# Shaping a minibinder against an LpdD-like protein

An arginine projects from a helix beside a patch of valines and isoleucine on the target, an LpdD-like chaperone-like domain-containing protein from Bacillota. It offers a binder both a charged tip for salt bridges and a hydrocarbon stem for packing.

Target sequence: MSSEFCFACTVLGAPLTARLQPLDGGMRAEIYGGTRPHIGAVSIAGPDGKVSTTQFPAHRDGVVSARWAGALAAAGYRPAVVLAGIHYDHLDRAGIDQVVQATEHLLHQALEALAATS

Starting 68-residue minibinder: NSEGSKRLQEAAEKLADEEGLDKFRFAFLFGHVYYEKYKKDPTDEDIKEFLENNGEEIVEEFRELQNQ

All structures and binding effects here were computed rather than measured, and may be mistaken.

Initially, that arginine, target Arg93, paired with binder Glu36 and Glu61, while Phe24 and Phe28 on the binder's second helix covered the nonpolar patch. Each variant was made from the best design so far, called the parent.

## 1. Ser5→Met, Phe28→Tyr, His32→Glu

Versus the starting design, the Ser5→Met, Phe28→Tyr, His32→Glu variant was probably the stronger binder. In helix 2, Glu32 kept histidine's contact with target Ile96 and added a salt bridge to target Arg60, which Met5 also reached from helix 1. Tyr28 exchanged target Val63 for Val99 and lost a backbone hydrogen bond to Arg60.

The pose shifted, letting binder Lys6 and Gln9 form hydrogen bonds with the target while Glu36 lost its salt bridge. No single change could be credited, and all three were carried forward.

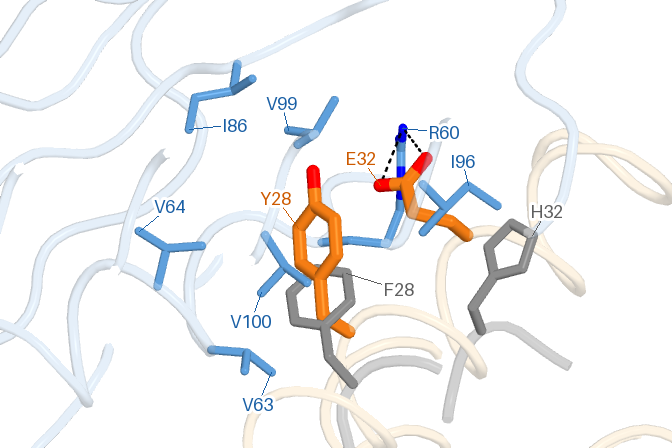
Phe28→Tyr and His32→Glu near target Arg60, Val64 and Ile96, with old side chains gray, new ones orange and target residues blue. Each close-up shows one of several predicted models, with close polar atoms joined by dashes; some don't hold up in repeat predictions, and the text doesn't count them.

## 2. Met5→Leu, Arg25→Gln, Ala27→Ser

The Met5→Leu, Arg25→Gln, Ala27→Ser variant was predicted to engage the target far less strongly than the parent did. No reliable pose emerged. In the parent, Met5 touched target Arg60, Arg25 paired with target Asp97, and Ala27 met target Val63. Lost charge or disturbed packing may have contributed.

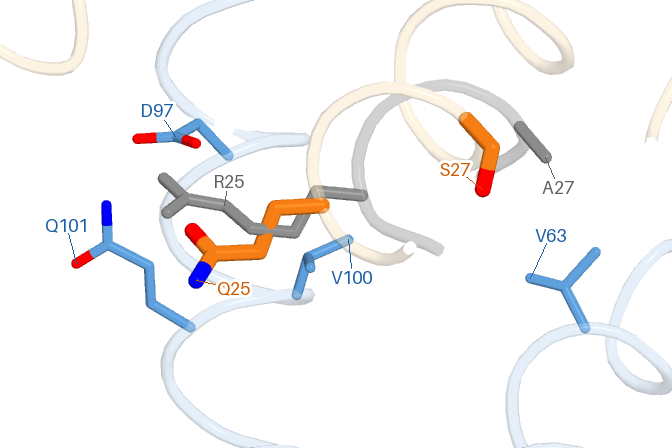
Arg25→Gln and Ala27→Ser beside target Val63, Asp97, Val100 and Gln101.

## 3. Leu65→Gln

When Leu65→Gln was introduced, the modelled complex was much weaker. This helix 3 position kept target Ala94 but lost Arg93, and the distant binder residues Lys6 and Gln9 lost their earlier hydrogen bonds, though Gln9 found another. The small local difference did not readily explain so large a drop.

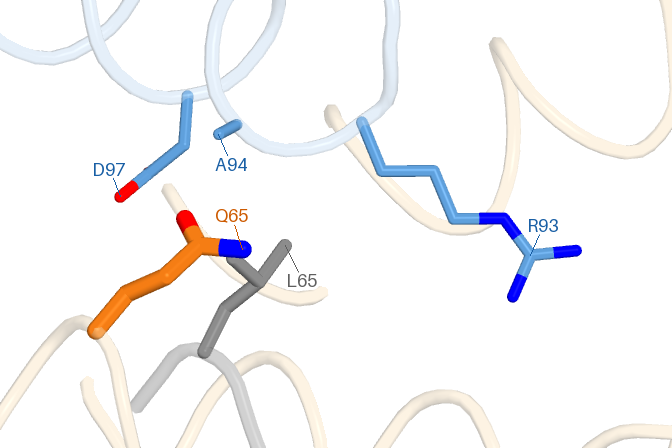
Leu65→Gln beside target Arg93, Ala94 and Asp97.

## 4. Glu61→Leu

Glu61→Leu greatly weakened predicted binding. The helix 3 glutamate had formed a salt bridge with target Arg93, and with leucine the binder could not be placed confidently. Because this change came alone, it suggested that the charge pair mattered and that a nonpolar side chain could not substitute.

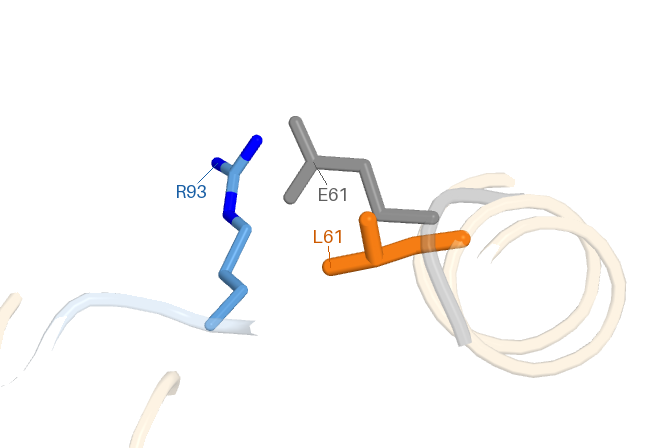
Glu61→Leu opposite target Arg93.

## 5. Glu32→Ala, Asp41→Phe, Leu65→Phe

Glu32→Ala, Asp41→Phe and Leu65→Phe rendered the binder far less potent in the prediction. Ala32 still touched target Arg60 but could not pair with its charge. In a binder loop, Phe41 lost aspartate's hydrogen bond to the backbone of target Ala58. Phe65 added contact with target Asp97, apparently too little to offset the missing polar interactions.

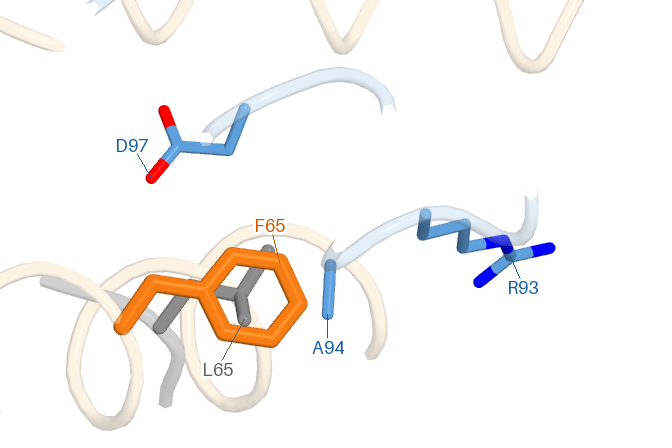
Leu65→Phe near target Arg93, Ala94 and Asp97.

## 6. Leu29→Gln, Val33→Trp, Tyr35→Lys

Versus the parent, the Leu29→Gln, Val33→Trp, Tyr35→Lys variant was predicted to be much the weaker binder. Gln29 traded packing against target Arg93 and Ile96 for a hydrogen bond to the Arg93 backbone. Trp33 stayed on target Arg93, and Lys35 on target Arg60. Lost nonpolar cover and repulsion between lysine and arginine were both plausible causes.

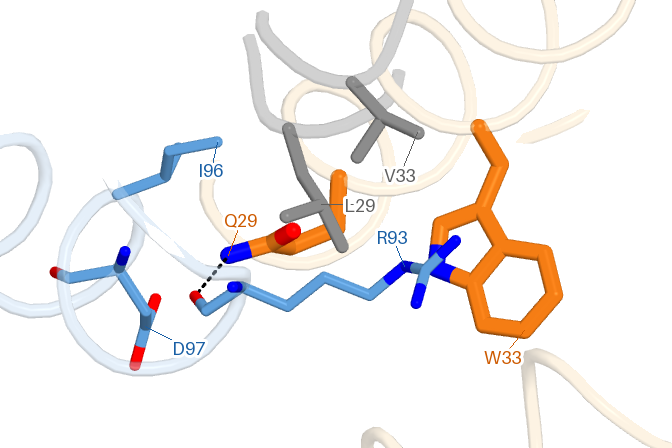
Leu29→Gln and Val33→Trp near target Arg93, Ile96 and Asp97.

## 7. Tyr28→Ser, Glu36→Leu, Glu61→Asp

The Tyr28→Ser, Glu36→Leu, Glu61→Asp variant was computed to engage the target far less strongly than the parent did. Its placement was uncertain. Serine probably could not fill tyrosine's space among target Val64, Ile96, Val99 and Val100, and the shorter aspartate may have struggled to reach target Arg93. Glu36 had only grazed target Leu91.

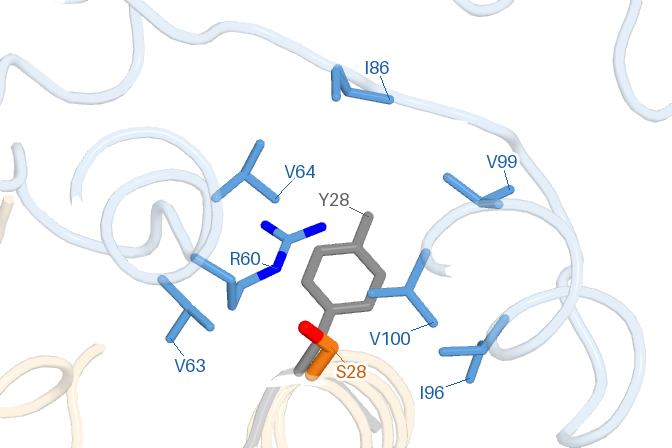
Tyr28→Ser, laid onto the parent's pose, among target Val64, Ile96, Val99 and Val100.

## 8. Ala27→Gly

With Ala27→Gly, the modelled complex was about as tight as before. Removing this helix 2 methyl group ended a contact with target Val63, which therefore seemed dispensable. Binder Lys6 and Gln9 lost their hydrogen bonds while Ser2 and Met5 gained contacts, perhaps in compensation. The parent was retained.

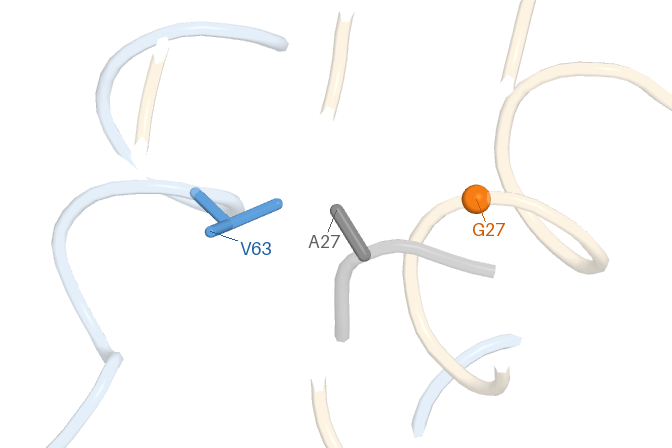
Ala27→Gly next to target Val63.

## 9. Ser2→Asn, Ala27→Thr, Leu65→Gln

Together, Ser2→Asn, Ala27→Thr and Leu65→Gln strengthened predicted binding. Asn2 stayed against target Pro57 and Thr27 against target Val63, while Gln65 merely brushed target Arg93. Elsewhere, binder Glu36 and Asp41 gained packing against target Leu91 and Ala58, respectively, although some other contacts lapsed.

Leu65→Gln alone had fared badly, so its effect apparently depended on the accompanying changes, in a way the contacts did not explain. This variant became the parent.

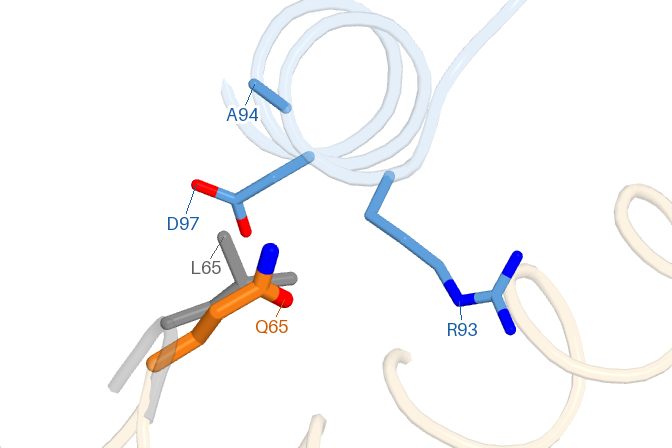
Leu65→Gln with target Arg93, Ala94 and Asp97.

## 10. Asn2→Leu, Thr27→Glu, Glu61→Trp

Asn2→Leu, Thr27→Glu and Glu61→Trp sharply lowered the binder's expected potency. No dependable pose was found. Tryptophan could not preserve the salt bridge to target Arg93, and Glu27 put a charge where threonine had met the nonpolar target Val63. Either might have been costly.

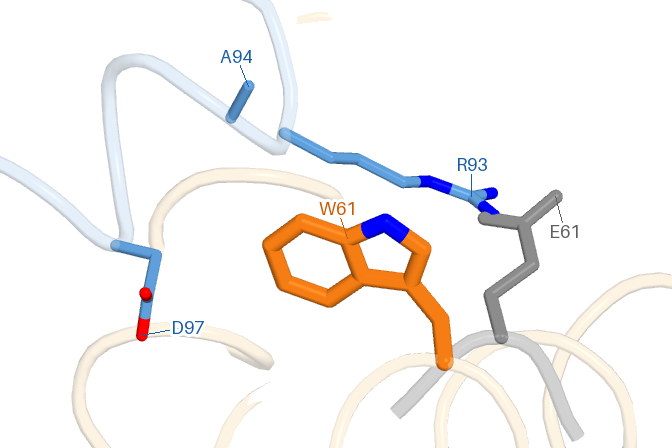
Glu61→Trp near target Arg93, Ala94 and Asp97.

## 11. Asn2→Arg, Met5→Phe, Phe24→Leu

Versus the parent, the Asn2→Arg, Met5→Phe, Phe24→Leu variant was expected to be a far weaker binder. Its pose was unresolved. Phe24 had spanned target Val63, Val64, Arg67, Val100 and Glu104, a surface leucine may have been too small to cover. The larger residues at binder positions 2 and 5 might also have crowded the target loop around Pro57 and Ala58.

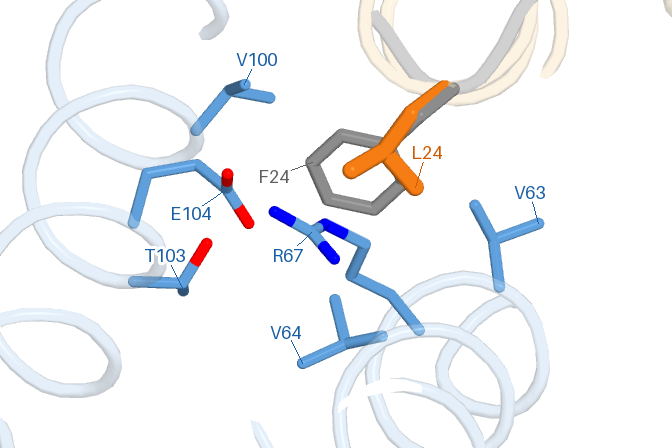
Phe24→Leu, laid onto the parent's pose, among target Val63, Val64, Arg67 and Val100.

## 12. Lys6→Asn, Phe24→Glu, Arg25→Glu

The Lys6→Asn, Phe24→Glu, Arg25→Glu variant was predicted to engage the target much less strongly than the parent did. It had no convincing bound arrangement. Lys6 had hydrogen-bonded to the backbone of target Thr53. In the parent's pose, Glu24 would face target valines and Glu25 the like-charged target Asp97, both presumably poor settings for an acid.

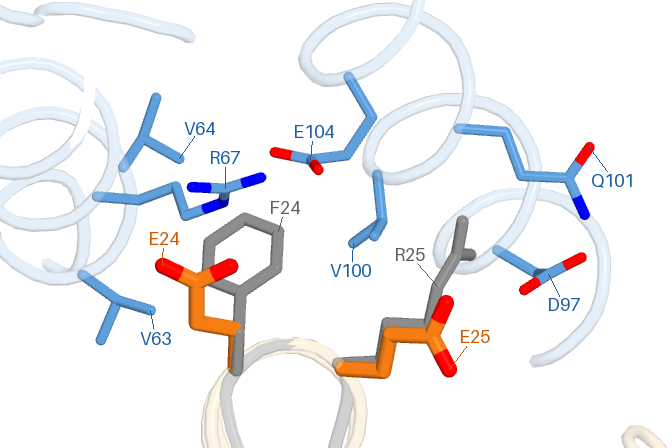
Phe24→Glu and Arg25→Glu, laid onto the parent's pose, near target Val64, Asp97, Val100 and Glu104.

## 13. Tyr28→Asn

When Tyr28→Asn was introduced, the computed complex was far weaker. The binder no longer settled reliably on the site. Tyrosine's ring had lain against target Val64, Ile96, Val99 and Val100, and a small polar amide probably left that hydrophobic surface poorly covered.

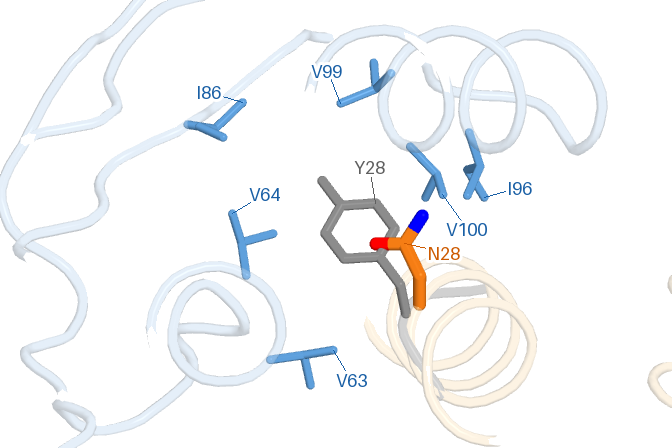
Tyr28→Asn, laid onto the parent's pose, among target Val64, Ile96, Val99 and Val100.

## 14. Glu36→Tyr

Glu36→Tyr severely weakened predicted binding. From helix 2, glutamate had touched target His90 and Leu91 and hydrogen-bonded to the Leu91 backbone. Tyrosine met target His87, Tyr88 and Leu91 and bonded to the Tyr88 backbone instead. The new contacts did not explain the loss, though this target loop may have suited a slimmer, charged group.

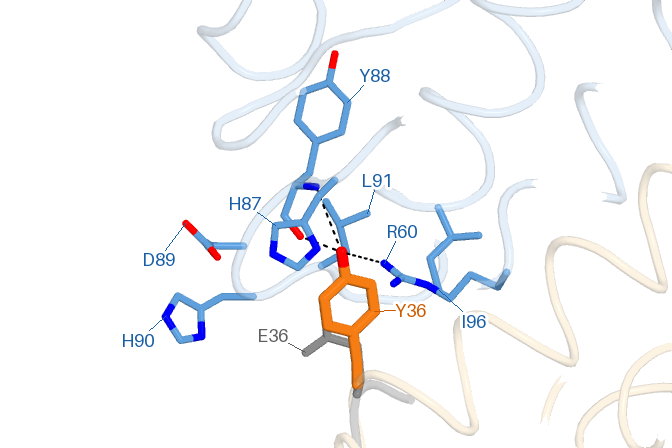
Glu36→Tyr beside target His87, Tyr88, His90 and Leu91.

## 15. Phe24→Gln, Tyr28→Ile, Gln65→Trp

Phe24→Gln, Tyr28→Ile and Gln65→Trp rendered the modelled binder much less potent. Gln24 hydrogen-bonded to target Glu104 but gave up Val63, Val64 and Arg67. Ile28 touched target Val63 and Ile96 but lost Val64, Val99 and Val100. Trp65 lay against target Arg93 and Asp97, which apparently could not repay the loss of central aromatic packing.

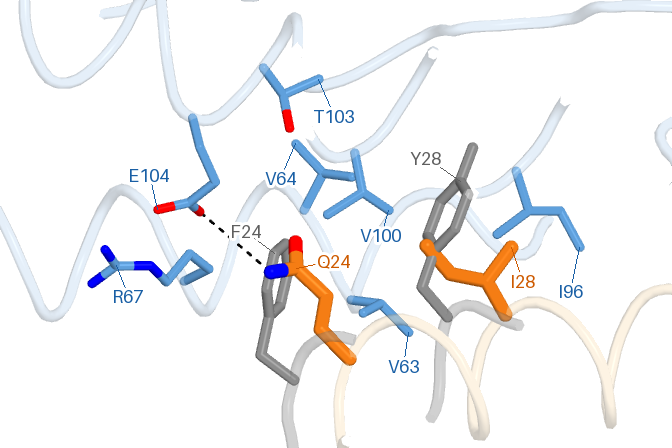
Phe24→Gln and Tyr28→Ile near target Val63, Ile96, Val100 and Glu104.

## 16. Gln9→Asn, Arg25→Met, Glu61→Ala

Versus the parent, the Gln9→Asn, Arg25→Met, Glu61→Ala variant was predicted to bind far more weakly. No trustworthy pose resulted. Met25 and Ala61 could not form the salt bridges to target Asp97 and Arg93, and Asn9 shortened a side chain that had hydrogen-bonded to target Gln55 and Arg60. Given variant 4, losing Glu61 may have been enough.

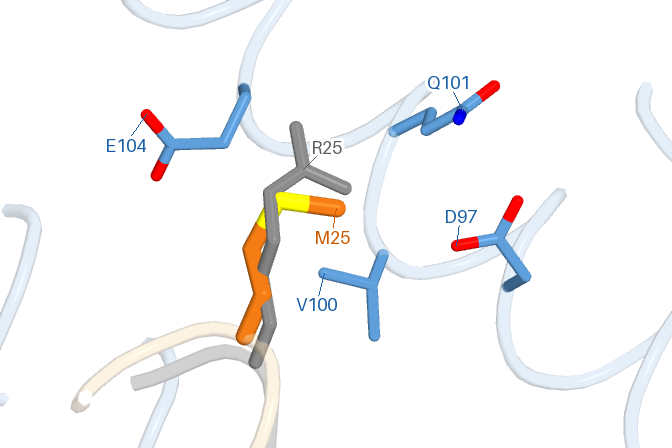
Arg25→Met near target Asp97, Val100, Gln101 and Glu104.

## 17. Leu29→Phe

The Leu29→Phe variant was computed to engage the target more strongly than the parent did. In helix 2, leucine had touched only target Ile96, whereas phenylalanine also reached Arg93, plausibly because a broad ring fits well against arginine. Binder Gln65 and Gln66 gained hydrogen bonds to the target's Arg93 backbone and Asp97, respectively. Binder Arg25 lost its salt bridge to Asp97, so that pair appeared inessential. The change was kept.

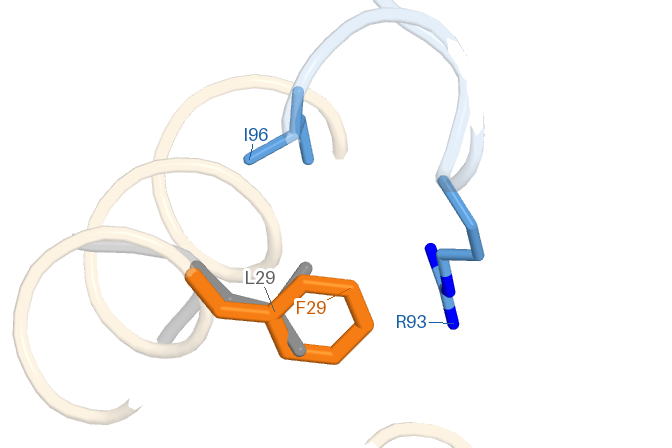
Leu29→Phe beside target Arg93 and Ile96.

## The resulting design and its interface

Variant 17 was the best overall, with a confidently modelled interface and far better predicted binding than the start. It carried Ser2→Asn, Ser5→Met, Ala27→Thr, Phe28→Tyr, Leu29→Phe, His32→Glu and Leu65→Gln.

Final sequence: NNEGMKRLQEAAEKLADEEGLDKFRFTYFFGEVYYEKYKKDPTDEDIKEFLENNGEEIVEEFREQQNQ

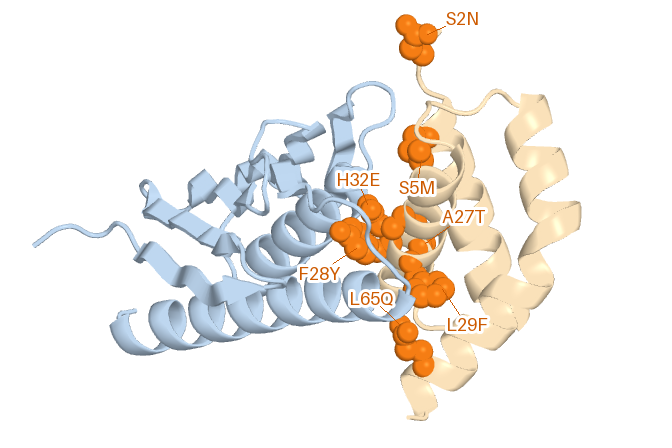
The final complex, with the target pale blue, the binder pale orange and side chains that differ from the start as orange spheres.

The predictions favored aromatic side chains at binder positions 24, 28 and 29, covering the target's valines and Ile96 and reaching Arg93. Around that core they favored glutamates: binder Glu61 for target Arg93, Glu36 for the target loop at Leu91 and, on less direct evidence, Glu32 for target Arg60. Binder Met5, Lys6, Gln9 and Asp41 supplied peripheral contacts, though none was tested alone. Position 27 accepted small uncharged residues, and position 65 seemed to depend on context.

The predictions argued against small or charged replacements for the central rings, against giving up Glu61, and against a bulky ring at position 36, even one that made new contacts.